The target is the hybrid cluster protein-associated redox disulfide domain-containing protein from Fusobacteriales.

Target sequence, possibly a single domain: MVTKDMNILEAAQKYPVITTIFKKYGLGCIGCMVAAGETLGEGLEAHGLNADAVVAEINKLIEEENK

Starting antibody Fv, with VH and VL each numbered sequentially: VH: EVQLVESGGGLVQPGGSLRLSCAASGFNFEYSSDNWVRQAPGKGLEWVGEIRSTIRRSTTHYAESVKGRFTISRDDSKNSLYLQMNSLKTEDTAVYYCAREEYYYDDEDYEYYYYLPWGQGTTVTVSS VL: DIVMTQTPLSLSVTPGQPASISCKSSQSEYADLWSLYLNWVLQKPGQSPQRLIYEGSNRDSGVPDRFSGSGSGTDFTLKISRVEAEDVGVYYCMQEFSGWTFGQGTKLEIK

Predicted structure:
């Protein structure tokens, strides 16, 4: 499970599905957010997205993959 | 399916300006990452820049070789992408392609489909 | 700045024989994520580019299974198990982690 306070690099390394969700929202290249040390919340909100909603979507997919 | 068509290429003198268009047809997509790529005669592919759009914001990023001279923009009402090129140089001579990154999630099979359509290109010649 | 280095830059292959193209990234930071952002693109003569492989090893829709991508870290490979005449063109690796960067291209010709 991830939270919006998690570092983007750490979260993506642990849960690769995050990159799929970022691509869905047009955030295909994440290198600048990773280099800046942004959290999931910071990166999502900087692009005008609802961080809580997107994190919930990510966690739903993490649960689906564990089945 | 999305189809992309570039237009606006032509012959221009060094120091001049030119505006390229990329018209998208098909479904309106809420989120996209749109890219311009160019190919000088006899050379490889070179990325020019991108515009990433969410419903509320867009951000742009450019290759160093064009930064400050080129501007990427979108008009969602026309489903179109633009490349404004200023202070053109002979080394900007190339075929210019647009390409759009899109993801589709199919709820029925729980699968993601990643699409990357390319346009057919429009030619820019910068010469005296 | 990220540099993608392809080898070889040119291949001449007898039909039915295998081909292999190497791609190396100059950026070793975040190497464990590179496979998620590594693509292979083909430009056939007189055509627009088209993606063959995304995320290191996934074939795009309609791409024959004789094409396969592999690799990890900073080193990636595209293999064609049996080259056909329609495979002629220039092959590029491309990273999309931070902007797009193409390799120099590998021109594939039939011998």

Every structure here is predicted, and every verdict on binding is computed from those structures rather than measured.

## Mutant 1: VH R56K and VL L33N

Here is the prediction for VH R56K with VL L33N: binding is sharply down. VL Leu33 normally rests against target Ala12 and Gln13, while VH Arg56 only grazes target Gly48. The mutant cannot be placed reliably on the target. Putting a polar amide on that helical patch may cost a hydrophobic contact, but either mutation could be responsible.

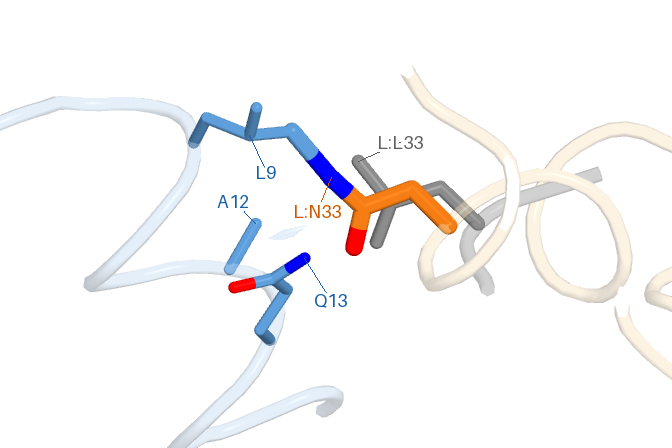
VL L33N, with the old side chain in gray, the new one in orange, and target Leu9, Ala12 and Gln13 in blue. The close-ups each come from a single predicted structure, whose polar contacts are dashed; some don't hold up in repeat predictions, and the text doesn't count them.

## Mutant 2: VL L33W

Should VL L33W be adopted, the target is expected to be held far more weakly. No dependable binding arrangement emerges. Tryptophan is hydrophobic like leucine but much larger, so the spot beside target Ala12 and Gln13 seems to select for shape as well.

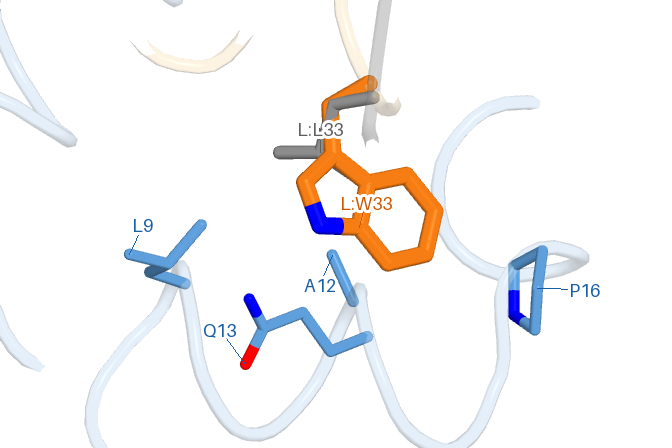
VL L33W beside target Leu9, Ala12, Gln13 and Pro16.

## Mutant 3: VL Y37W and S98P

VL Y37W with VL S98P probably impairs binding severely. VL Tyr37 lies against target Thr19, Lys23 and Ile30, and VL Ser98 skims target Cys29, Gly31 and Cys32. The mutant's contacts are uncertain. The larger ring may crowd its site, or proline may distort CDR-L3 next to VL Phe97, whose backbone hydrogen-bonds to the target.

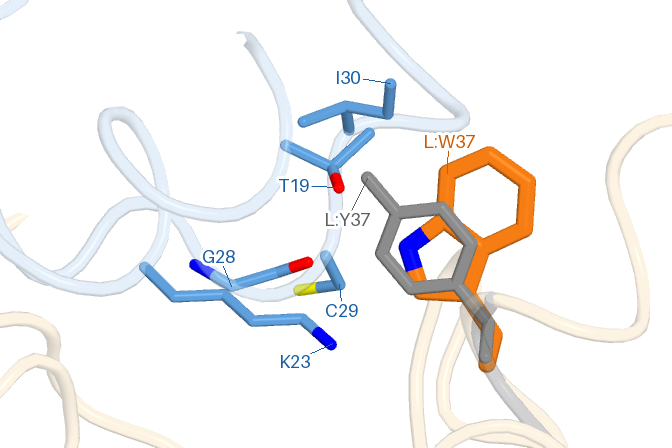
VL Y37W, overlaid on the earlier design's pose, near target Thr19, Lys23 and Ile30.

## Mutant 4: VH R57W and T59R

The mutant carrying VH R57W and T59R is predicted to bind much less strongly than the starting design, which remains the best design so far. VH Arg57 hydrogen-bonds to the backbone of target Glu45 and Ala46 and leans on target His47 and Gly48, whereas VH Thr59 hardly reaches the target. No convincing complex forms in the model. Arginine suits the exposed carbonyls at a helix end, a role tryptophan may fill poorly, though T59R could also contribute.

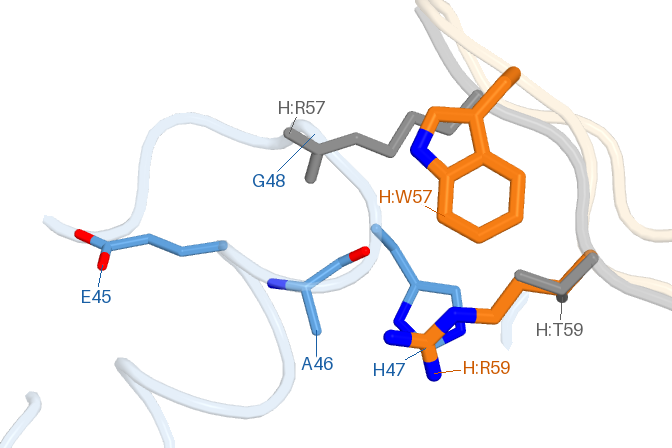
VH R57W and T59R, overlaid on the earlier design's pose, with target Glu45, Ala46, His47 and Gly48.

## Mutant 5: VL D32N

The call for VL D32N is that predicted binding is up. VL Asp32 touches and hydrogen-bonds to target Gln13, and the asparagine bonds to that residue's backbone instead. Elsewhere, VH Arg52 gains a hydrogen bond to target His47. Unlike a carboxylate, an amide can donate a hydrogen bond to a backbone carbonyl, which may explain the gain. D32N is carried forward.

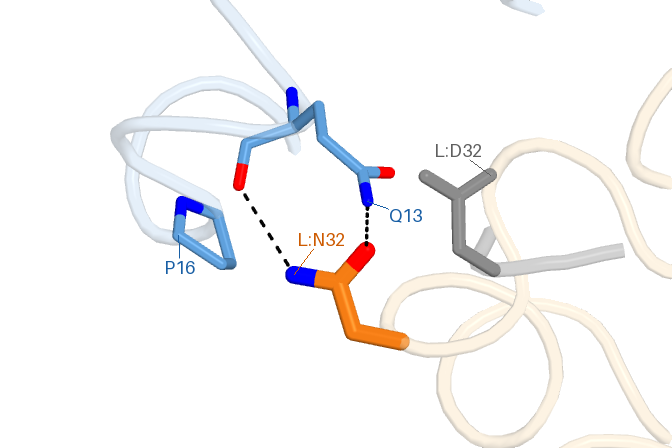
VL D32N with target Gln13 and Pro16.

## Mutant 6: VH Y103R and VL Y37Q

Should VH Y103R and VL Y37Q be adopted, the modelled hold on the target becomes far weaker. Both tyrosines lie against target Lys23, and the mutant has no trustworthy placement. Aromatic rings suit the long hydrocarbon stem of a lysine. Removing both while bringing a positive arginine nearby plausibly spoils that setting.

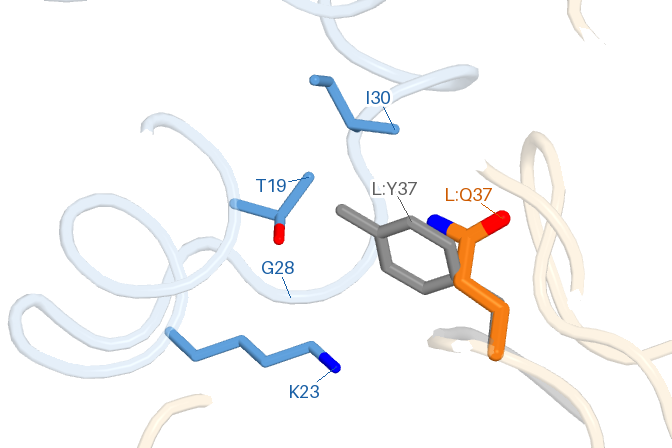
VL Y37Q, superimposed on the earlier design's pose, near target Thr19, Lys23, Gly28 and Ile30.

## Mutant 7: VL E96H

VL E96H probably impairs binding greatly. VL Glu96 only brushes target Gly28 and Cys29, yet the mutant finds no well-defined position on the target. The direct contacts do not explain so large a loss.

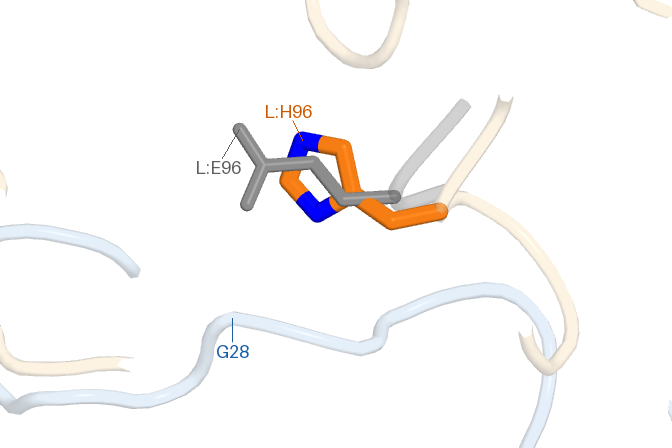
VL E96H next to target Gly28.

## Mutant 8: VH Y31F and VL L36G

With VH Y31F and VL L36G, the antibody is predicted to bind much less strongly than the best design so far. VH Phe31 still meets target Tyr25 and also reaches target Leu49. VL Gly36 keeps the backbone hydrogen bond to target Lys23 but loses leucine's packing against target Pro16 and Thr19. Among other shifts, VH Arg52 loses its bond to the target Cys29 backbone. The missing leucine looks the likelier cause, although neither mutation is tested alone.

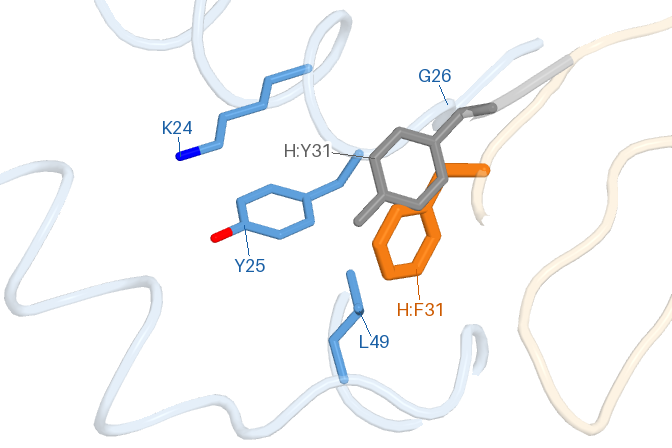
VH Y31F among target Lys24, Tyr25, Gly26 and Leu49.

## Mutant 9: VL Y37L

Here is the prediction for VL Y37L: binding is steeply down. The modelled complex is too uncertain to show new contacts, but this single mutation isolates the importance of VL Tyr37. A shorter, branched side chain presumably cannot span target Thr19, Lys23 and Ile30 as the flat ring does.

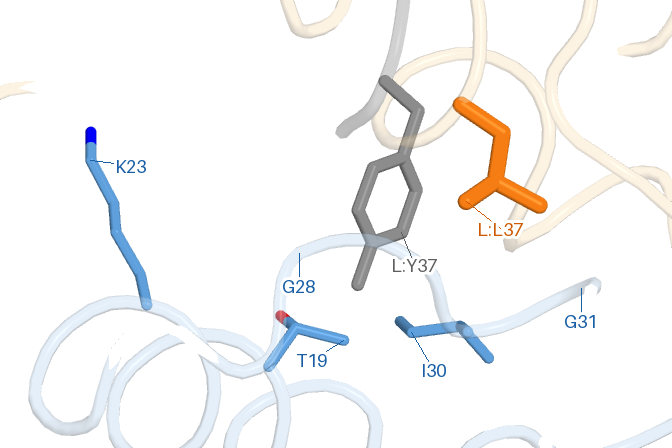
VL Y37L near target Thr19, Lys23 and Ile30.

## Mutant 10: VL L33V and E96Q

If VL L33V and E96Q are adopted, the target is expected to be held far more loosely. In the best design so far, VL Leu33 contacts target Ala12 and Pro16, and the mutant yields no reliable geometry to compare. Valine may be too short, or the charge of VL Glu96 may matter. Both positions have already proved sensitive on their own.

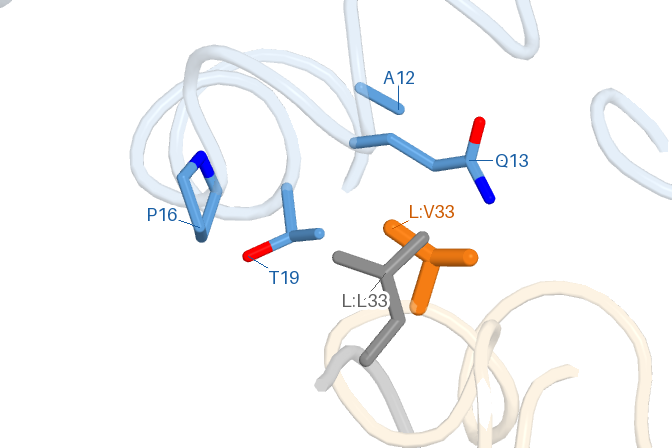
VL L33V beside target Ala12, Gln13, Pro16 and Thr19.

## Mutant 11: VL L36D and F97I

VL L36D with VL F97I probably weakens binding a great deal. VL Leu36 covers target Pro16 and Thr19. VL Phe97 sits against target Leu9, Ile30 and Gly31, pairing backbones with the latter two. How the mutant would dock is unresolved. Aspartate may be costly to bury, and the branched isoleucine may disturb the backbone pairing.

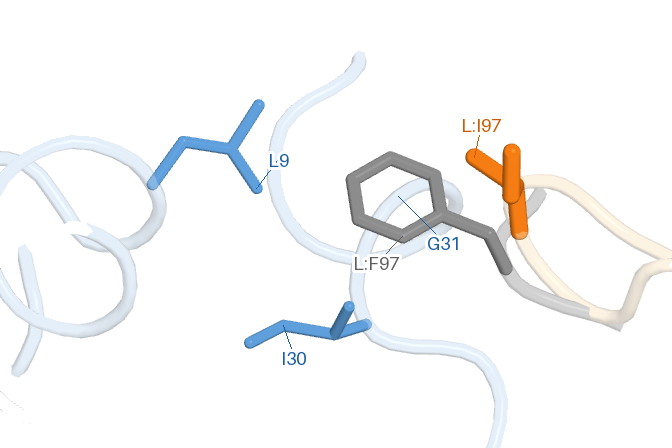
VL F97I, overlaid on the earlier design's pose, with target Leu9, Ile30 and Gly31.

## Mutant 12: VH R52T and Y103G

The mutant with VH R52T and Y103G is computed to bind less strongly than the best design so far. VH Arg52 touches target Leu27 and hydrogen-bonds to target His47 and the target Cys29 backbone. Threonine scarcely reaches this surface, although VH Glu50 takes over the bond to Cys29. VH Gly103 gives up tyrosine's contact with target Lys23. Either loss could account for the decline.

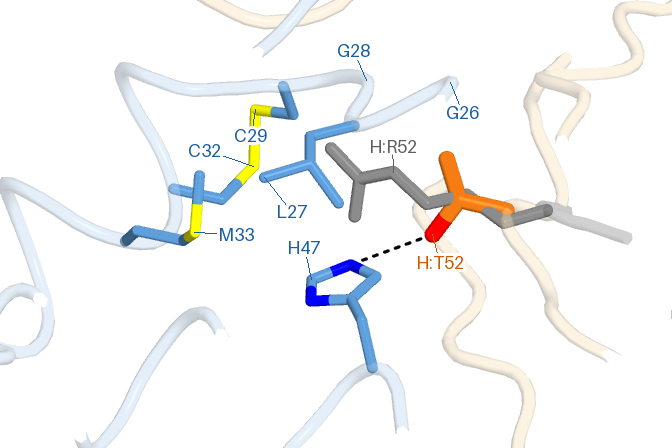
VH R52T facing target Gly26, Leu27, Gly28, Cys29 and His47.

## Mutant 13: VH R52T and I55K

For VH R52T with VH I55K, the computed call is that binding is up. VH Thr52 again makes only glancing contact, and VH Lys55, like the isoleucine before it, just skirts target His47 and Gly48. The new contacts belong to neighbours: VH Glu50 settles against target Gly28 and bonds to the target Cys29 backbone, and VH His61 also meets Cys29.

A smaller residue at VH 52 may let this target loop approach differently. The contrast with mutant 12 suggests that Y103G is costly, that I55K helps, or both. R52T and I55K are carried forward together.

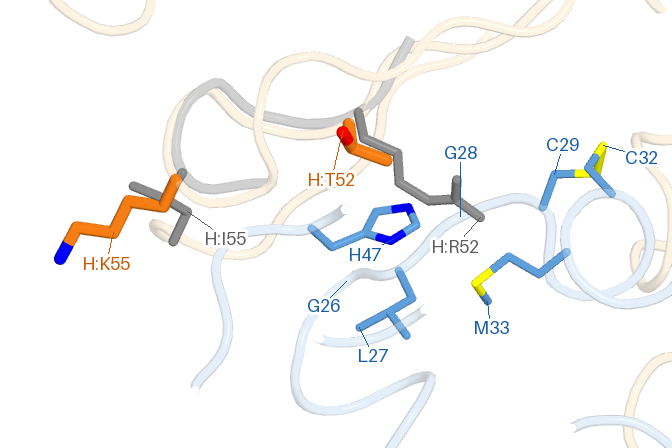
VH R52T and I55K with target Gly26 to Cys29, Cys32, Met33 and His47.

## Mutant 14: VL L36S and F97S

Should VL L36S and F97S be adopted, the predicted grip on the target is much weaker. VL Ser36 gains a hydrogen bond to target Thr19 but loses target Pro16. VL Ser97 keeps the backbone bond to target Gly31 while losing the one to target Ile30, along with the ring's packing. VH Arg56 also loses a bond to the target Tyr25 backbone. The new polar contact apparently cannot repay these losses.

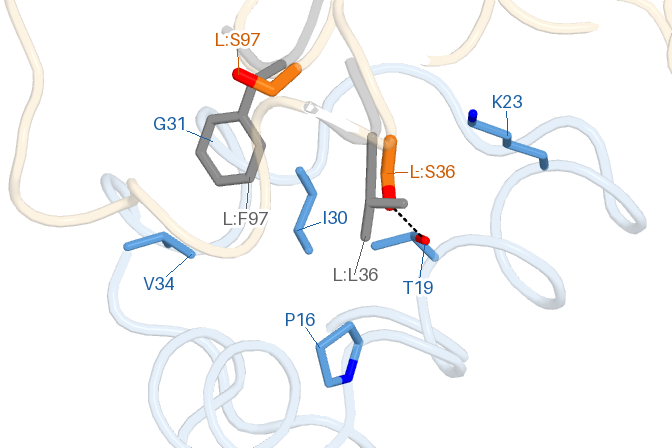
VL F97S and L36S with target Pro16, Thr19, Lys23, Ile30, Gly31 and Val34.

## Mutant 15: VH Y31F and VL Y37E

VH Y31F with VL Y37E probably impairs binding heavily. VH Phe31 preserves the contact with target Tyr25. VL Glu37 forms a salt bridge with target Lys23, but tyrosine's broad packing disappears, and VL Leu36 loses touch with target Thr19. Given mutant 9, the lost ring is the likelier cause, and pairing charges seems a poor substitute for it.

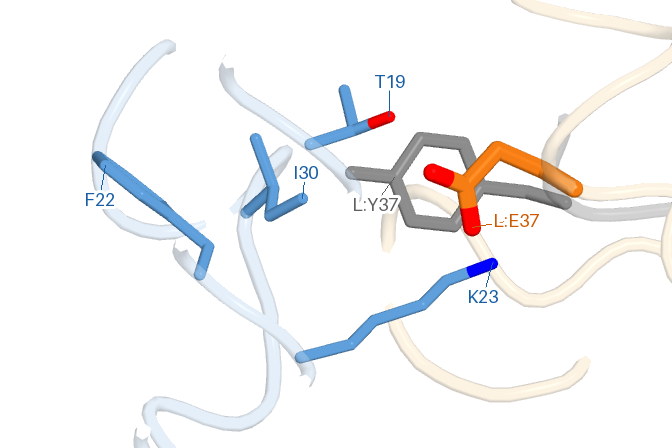
VL Y37E near target Thr19, Phe22, Lys23 and Ile30.

## Mutant 16: VH S33V

The VH S33V mutant is predicted to bind more strongly than the best design so far. VH Ser33 has no consistent contact with the target, whereas valine nestles against target Gly26 and Gly28. Glycines leave a loop's backbone accessible, and a compact nonpolar side chain plausibly fills the space above it. S33V is carried forward.

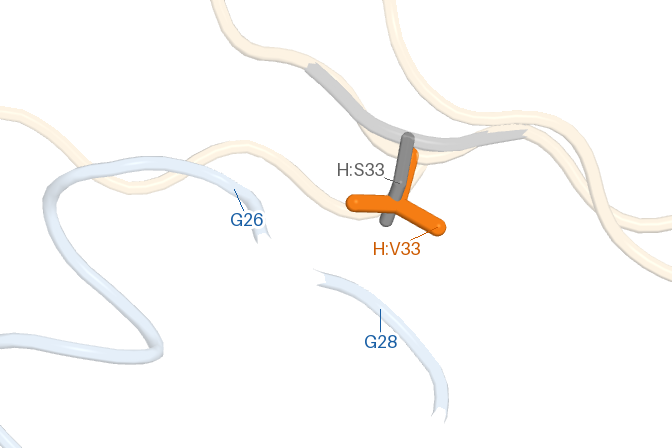
VH S33V with target Gly26 and Gly28.

## Mutant 17: VH Y103A and VL Y37Q

Here is the prediction for VH Y103A with VL Y37Q: binding is down. Both rings leave target Lys23. VL Gln37 hydrogen-bonds to target Thr19, and VH Ala103 only grazes target Lys24. VH Glu101 now forms a salt bridge with Lys23 and VH Tyr114 lies against it, but packing on target Tyr25 and Thr19 is lost elsewhere. The replacement contacts may explain why the fall is milder than in mutant 6, though the parent design and the residue at VH 103 both differ.

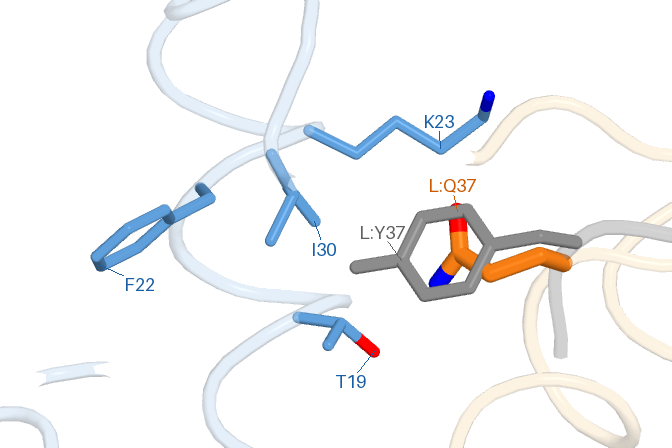
VL Y37Q beside target Thr19, Phe22, Lys23 and Ile30.

## Mutant 18: VL L36H

Should VL L36H be adopted, the target is expected to be held about equally tightly. Histidine keeps the packing against target Pro16 and Thr19 and the backbone bond to target Lys23, though VH Arg56 no longer rests on target Tyr25. Enough bulk to cover the patch may matter more here than strict hydrophobicity. With no clear gain, leucine stays.

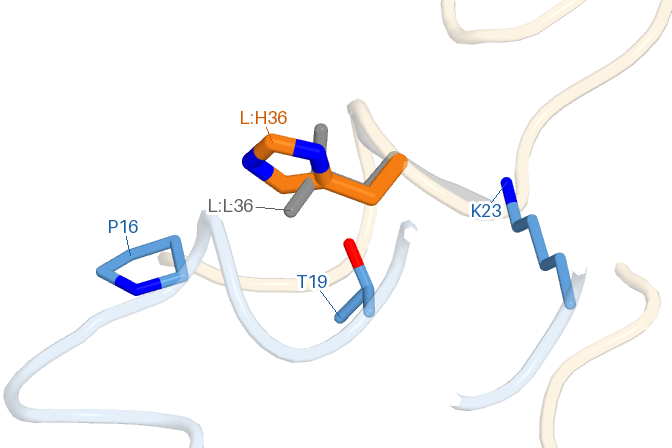
VL L36H with target Pro16, Thr19 and Lys23.

## The final design

The best design overall combines VL D32N with VH S33V, R52T and I55K. It is predicted to bind far better than the starting design, with a well-defined interface.

Final sequences: VH: EVQLVESGGGLVQPGGSLRLSCAASGFNFEYSVDNWVRQAPGKGLEWVGEITSTKRRSTTHYAESVKGRFTISRDDSKNSLYLQMNSLKTEDTAVYYCAREEYYYDDEDYEYYYYLPWGQGTTVTVSS VL: DIVMTQTPLSLSVTPGQPASISCKSSQSEYANLWSLYLNWVLQKPGQSPQRLIYEGSNRDSGVPDRFSGSGSGTDFTLKISRVEAEDVGVYYCMQEFSGWTFGQGTKLEIK

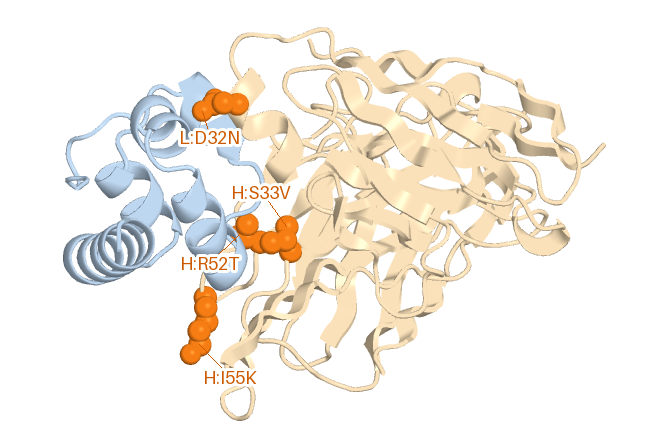
The whole final complex, with the target in pale blue, the antibody in pale orange and the side chains that differ from the start as orange spheres.

## What this target wants from a binder

Along the target's helical surface from Ala12 to Lys23, the predictions favor closely fitted packing from CDR-L1. They prefer leucine at VL 33, tyrosine at VL 37, and a side chain as substantial as leucine or histidine at VL 36. At VL 32 they favor a neutral amide that can bond to the target Gln13 backbone. Target Lys23 is held by the rings of VL Tyr37 and VH Tyr103, the backbone of VL 36 and a salt bridge from VL Glu55.

On the target loop from Gly26 to Cys32, the predictions favor close contact with the backbone. A small hydrophobic residue at VH 33 covers target Gly26 and Gly28, VH Glu50 bonds to target Cys29, and VL Phe97 pairs with target Ile30 and Gly31. VH Thr52 and Lys55 are supported only as a pair. Nearby, VH Arg56 and Arg57 engage the region around target His47. Those arginines, VH Tyr103 and VL Phe97 look worth keeping, although each is changed only in double mutants.

The predictions argue against an oversized residue at VL 33, against losing the tyrosine at VL 37, and against replacing VL Glu96 merely because its contacts look slight. They also suggest avoiding very small or acidic residues at VL 36, and not trading broad packing along the helical surface for a new hydrogen bond or salt bridge.